Design review: a minibinder against a Leviviricetes coat protein

The binder covers a surface of the Leviviricetes coat protein made mostly of beta strands, together with adjoining loops. Small polar and charged side chains dominate this face, with some aliphatic and aromatic ones among them. All structures and binding effects described here are computed predictions, not measurements.

Target sequence: MLTDPQTIVVAGVTKSLPKTSSKDQSSTYNTADLAYTLKISHNVSGQKIRSVERTDYRALVTDPVSGDTDWQVLSVYTVIERPITGFSATQVSDLLAGHQARMDSTHIAKLYGGES

Starting binder, 93 residues: GFINGYERVVYAVVDKFSPYLSEKEKQDFLDEYLSENFVNFVAKAFEEFVKDAKSEKDYERLMRLFLKGIALYLETEARFYVPELKWIKENNQ

Co-folded model of the target and the binder:
């Protein structure tokens, strides 16, 4: 069982996300104002397990061209897909650490500019 | 008022994503987002959002804006299934 509340740190600010839903293989955590959502789920399909951890940010955003303000969502998530057997938790964490180490601010700026 | 508007948004989202959801998934979504706990959680967020409303007209404007944001929240939750649901449904056939 993951702890309740969960926390995330965004731009140096700690956000507290109490659990708002618990279902088979899925839990949802939200900040009190619903600006941040963390959703964690597991699905078994065929001979694979797919685990998803998703963080959402919702805010009123002003379009710099039109001047219009509307709700927008920014989401980032990790999907870990593995066969039911064959890879240890250490192998999963090692692969994920290598993948995530690429996501520094320099790399993100390149992706934001459309580089591949 | 607000509660009736919220409930309408929940049903509208379920209807929008209906082609991608099984009957169980639809019912699970309704059970979660119409649950007393979640409705109370959202109502508290709404109270905070409108606490500084300057007039009855401003309150109603803010309520509509909040409900628009709730629609986005609920669609984001439903979309969790849509790209991956096509993948899962094709694999689970």

The starting binder meets the target mainly through helices 3 and 4, with a smaller contribution from helix 2. Each mutant is compared with the incumbent, the best design up to that point, and substitutions always refer to the binder.

1. F41E is predicted to reduce affinity. In helix 3, binder F41 rests against target P18, T20, N30, T31, A32 and L34, whereas the glutamate finds no lasting partner. A carboxylate is costly to take out of water, and this largely uncharged patch probably offers it little in return.

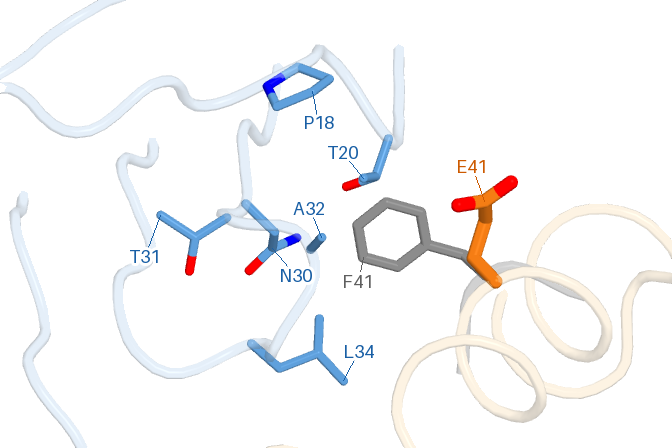
F41E, with the old side chain in gray, the new one in orange and target P18, T20, N30, T31, A32 and L34 in blue. Dashes in these pictures mark polar contacts in a single prediction; the description keeps to bonds found in a majority of the models.

2. In the F49M mutant, predicted recognition of the target is poorer than in the incumbent. Binder F49, also in helix 3, lies against target W71, and methionine does not keep that contact. A rigid aromatic ring likely suits the broad tryptophan surface better than a flexible chain does, so F49 stays.

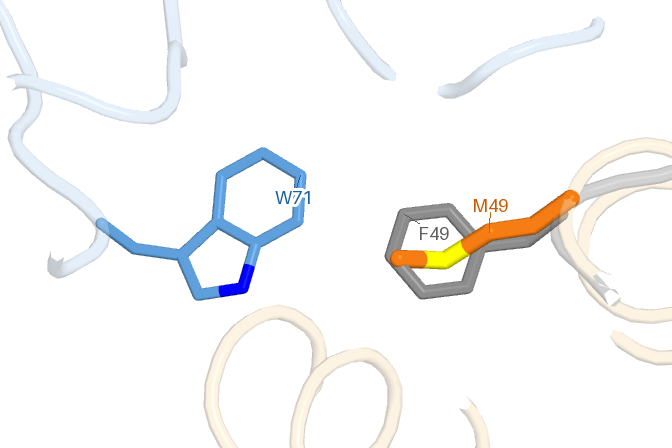
F49M beside target W71.

3. With N91Q, the complex is expected to form about as readily as before. Neither amide, at the end of helix 4, engages the target consistently in this design. The extra methylene has no evident use, and the substitution is not kept.

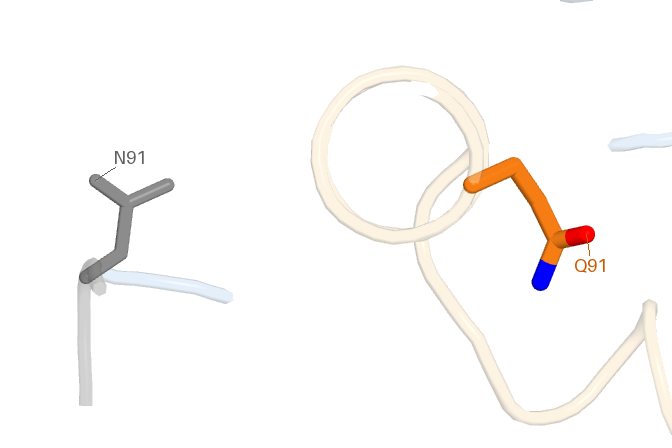
N91Q, with the old binder superimposed on the new pose and no target residue near enough to draw.

4. Checked computationally, F41W+Y81M looks like a downgrade. The tryptophan still covers target P18, T20, N30 and A32 but gives up T31 and L34, while binder position 81 has no regular partner before or after. Elsewhere, binder E32, F38 and K68 lose their packing against target S21, T20 and W71 respectively, and binder F80 picks up target S75. The larger ring may disturb how the binder sits, but its effect cannot be separated from that of Y81M.

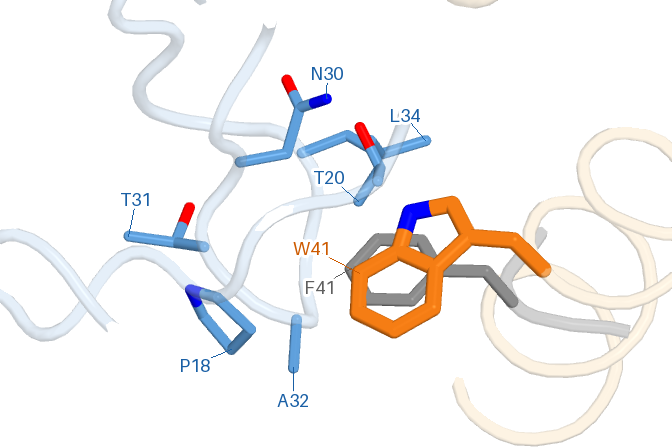
F41W among target P18, T20, N30, T31, A32 and L34.

5. Once W87F is introduced, predicted binding is about the same, neither tighter nor weaker. Binder W87 in helix 4 leans on target R50, and the smaller phenylalanine loses that contact. The interaction seems to count for little in this design, and the incumbent stands.

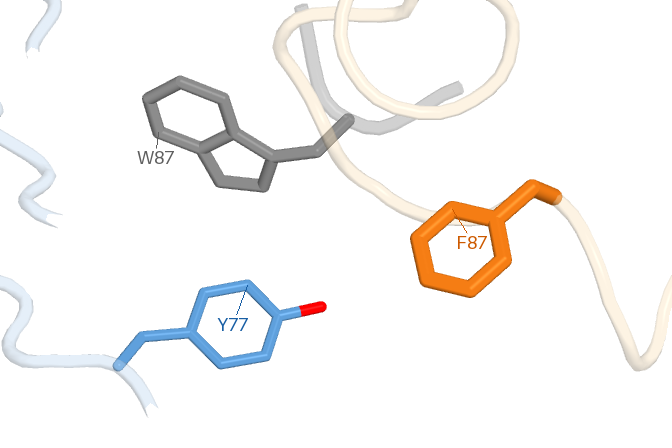
W87F near target Y77, with the old binder superimposed on the new pose.

6. The prediction for G69Y+E84I is reduced affinity. Binder G69 in helix 4 only grazes target W71. Tyrosine there reaches target D33, L34, R58 and W71 and hydrogen-bonds to the target backbone at D33, L34 and A35. Target W71 also gains packing from binder L65 and loses it from K68, while binder position 84 stays unengaged. The richer contacts do not explain the decline, and neither substitution can be blamed alone.

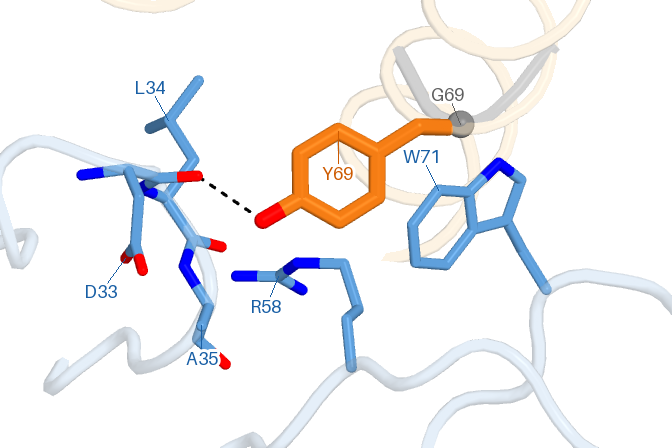
G69Y with target D33, L34, A35, R58 and W71.

7. In the D28Q mutant, modelled recognition roughly equals that of the incumbent. Binder D28 in helix 2 merely brushes target K23, and glutamine holds no persistent contact. The negative charge appears dispensable, perhaps because binder E32 already pairs with that lysine. The substitution is not adopted.

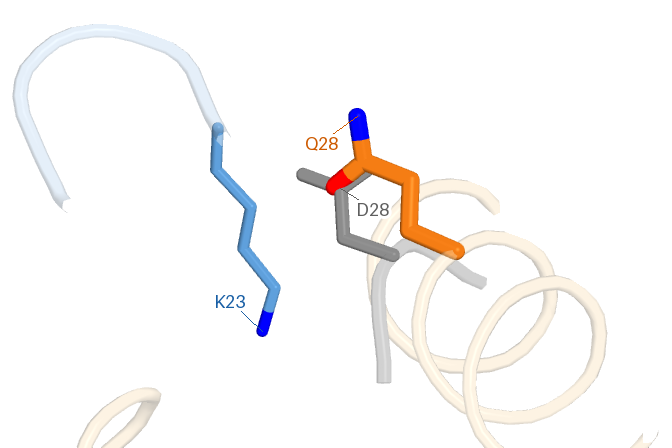
D28Q near target K23.

8. With A45R, the complex is predicted to form far less readily. Binder A45 in helix 3 sits just within reach of target A32, D33 and L34. With arginine there, the binder cannot be placed reliably on the target, so no new contacts can be described. A long, charged side chain plausibly lacks room against this loop.

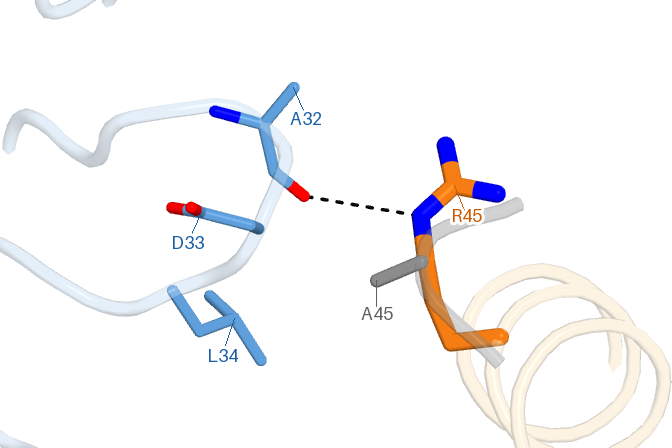
A45R with target A32, D33 and L34.

9. On computed evidence, K68T+T76D is a step down. In helix 4, threonine at 68 keeps the contact with target W71 but forfeits the salt bridge to D70. Binder T76 lies at the margin of target R54, D56, R58 and V73, and the aspartate pairs with R58 while approaching the like charge of D56. The pose shifts: binder F38 leaves target T20, binder L72 leaves target Q72 and V73, and binder Y81 meets target K23. The lost bridge, the repulsion or both could be responsible.

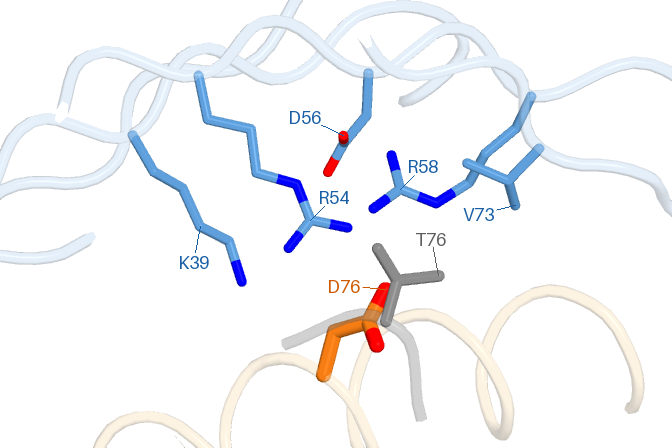
T76D among target K39, R54, D56, R58 and V73.

10. Once F80M+Y81L is introduced, the binder is expected to hold about as tightly as before. Binder F80 in helix 4 contacts target S41 and R54, and methionine retains R54. Leucine at 81, like the tyrosine, has no stable partner. Neither ring appears essential, but the pair brings no clear gain and is not kept.

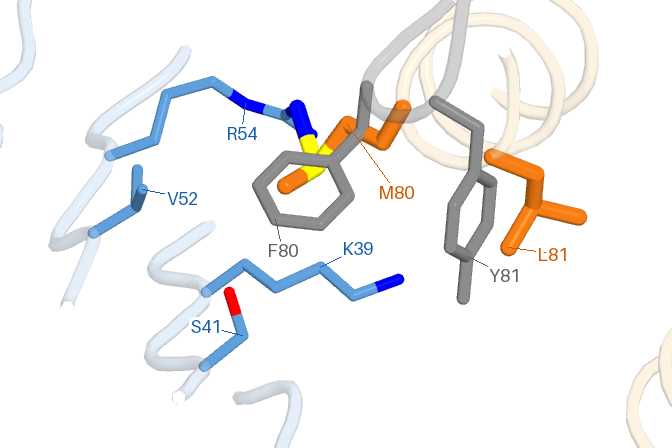
F80M+Y81L with target K39, S41, V52 and R54.

11. Y73M is predicted to enhance affinity. Binder Y73 in helix 4 lies against target N30, L34 and R58 and hydrogen-bonds to N30. Methionine gives up N30 but keeps L34 and R58, and binder V42 and A45 now close onto target L34 as well. The slimmer, flexible side chain may let helix 3 settle around that leucine, with nonpolar packing outweighing the lost hydrogen bond. This mutant becomes the incumbent.

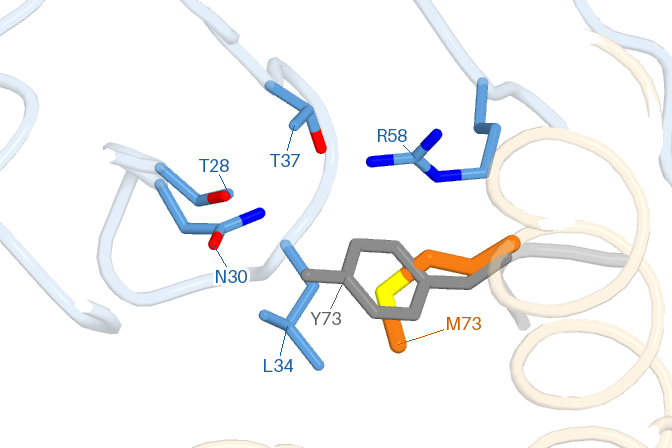
Y73M with target T28, N30, L34, T37 and R58.

12. In the F66L+E77Q mutant, predicted recognition is far poorer than in the new incumbent. Binder E77 in helix 4 forms salt bridges with target K39 and R54, despite the nearby negative charge of target D56. Glutamine offers only a hydrogen bond to R54. Binder position 66 trades a glancing contact with target L34 for one with W71, and binder I70 settles against target L34. The lost charge pairing is a likely cause, although F66L may contribute.

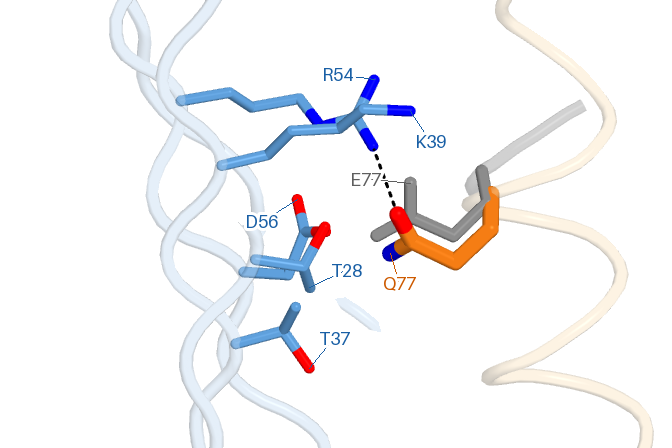
E77Q with target T28, T37, K39, R54 and D56.

13. With I70V+F80R, the modelled complex forms about as readily as the incumbent's. Valine loses the faint contact of binder I70 with target L34. Binder F80, here resting on target V52 and R54, becomes an arginine that only skims R54, and binder K68 stops packing against target D70. The packing at position 80 again seems expendable, and the incumbent is unchanged.

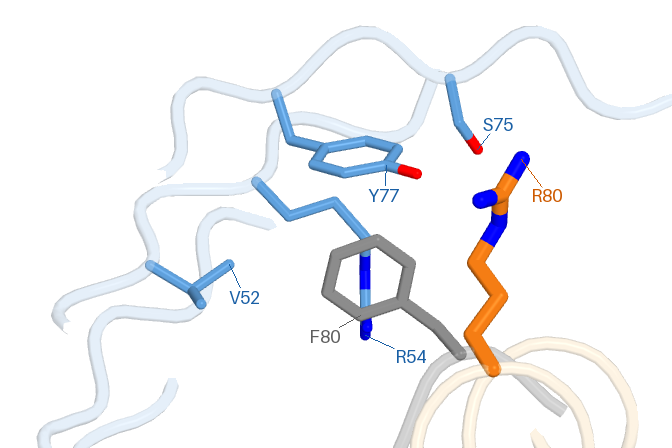
F80R near target V52, R54, S75 and Y77.

14. Checked computationally, A45Y+K68H looks like a severe downgrade. In the incumbent, binder A45 fits against target D33 and L34, while binder K68 lies along target D70 and W71 and forms a salt bridge with D70. The mutant has no dependable bound arrangement. Crowding at position 45 would agree with the A45R result, but removing the lysine may add to the damage.

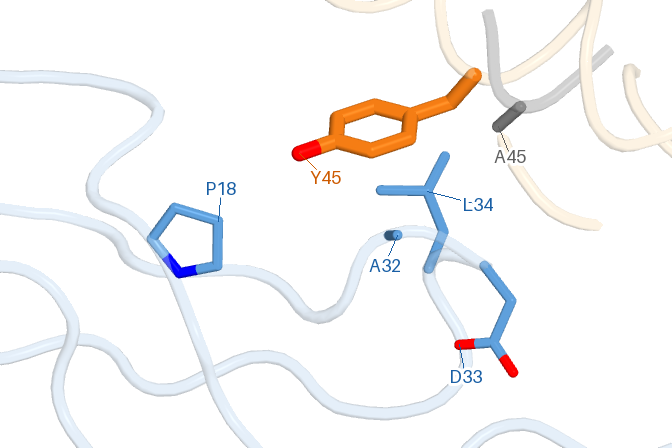
A45Y with target P18, A32, D33 and L34.

15. Once F41H+P83Q is introduced, the design is predicted to bind far more tightly. Histidine retains only target T20 from the broad patch that binder F41 covers, and position 83 in helix 4 has no sustained contact as either residue. Binder V42 and K68 lose packing on target L34 and D70 respectively. The gains come late in helix 4, where binder E84 hydrogen-bonds to target S41 and binder W87 meets target N43 and S45. Proline disrupts helical hydrogen bonding, so replacing it may let this segment lie better along the strands. Histidine may also suit its partly polar surroundings, and no mutant separates the two effects. Both substitutions are carried forward.

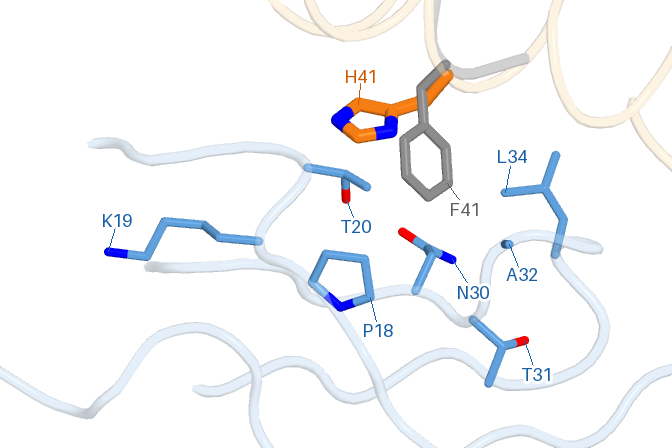
F41H with target P18, K19, T20, N30, T31, A32 and L34.

16. N37L is predicted to be roughly neutral for affinity. Binder N37 in helix 3 hydrogen-bonds to the backbone of target T20, and leucine packs against that residue instead. Binder E32 gains a salt bridge to target K39, while binder H41 reaches target N30 and hydrogen-bonds to the backbone of T31. These additions yield no clear net benefit, so N37 stays.

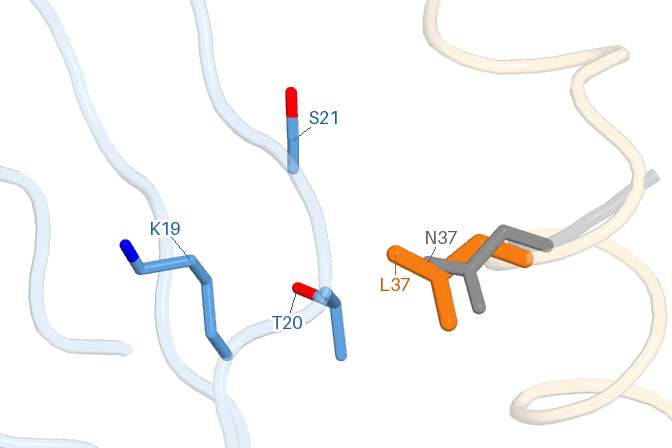
N37L beside target K19, T20 and S21.

The best design overall carries F41H+Y73M+P83Q. It is predicted to bind far better than the starting binder, and its interface is modelled with confidence.

Final sequence: GFINGYERVVYAVVDKFSPYLSEKEKQDFLDEYLSENFVNHVAKAFEEFVKDAKSEKDYERLMRLFLKGIALMLETEARFYVQELKWIKENNQ

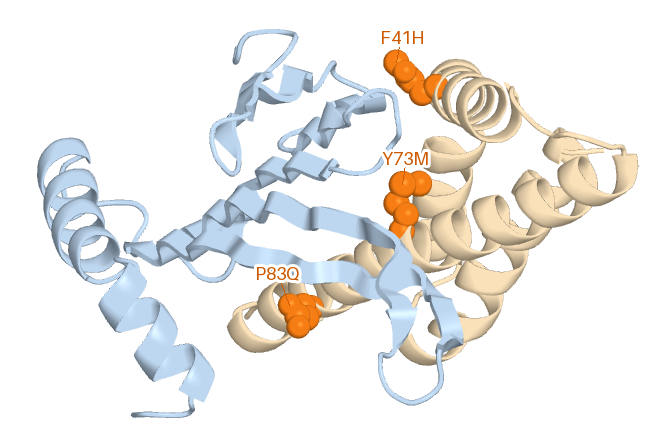
The whole final complex, with the target in pale blue, the binder in pale orange and the side chains of F41H+Y73M+P83Q as orange spheres.

The predictions favor a nonpolar centre built around target L34 and W71. Binder position 45 should stay small against target D33 and L34, methionine is preferred to tyrosine at 73, and phenylalanine is preferred to methionine at 49. Binder L65 and L72 extend this packing over target L60 and W71 to V73, though neither is varied here.

Around that centre, the favored design keeps complementary charges: binder E77 with target K39 and R54, binder K68 with target D70, and binder E32 with target K23. Support for E77 and K68 comes from double mutants, and E32 is untested. Histidine at 41 and glutamine at 83 are favored as a pair. With them, the end of helix 4 engages broadly, as binder E84 bonds to target S41 and binder W87 lies among target N43, S45, K48, I49, R50 and E81. The earlier tolerance of changes at binder 87 and 91 may therefore no longer apply.

Binder positions 28, 37 and 80 accept the replacements tried with little predicted effect. The predictions argue against bulk at binder 45 and glutamate at 41 and, less certainly because other substitutions accompany them, against tryptophan at 41, tyrosine at 69 and aspartate at 76. On this surface, extra contacts alone are a poor guide to predicted affinity.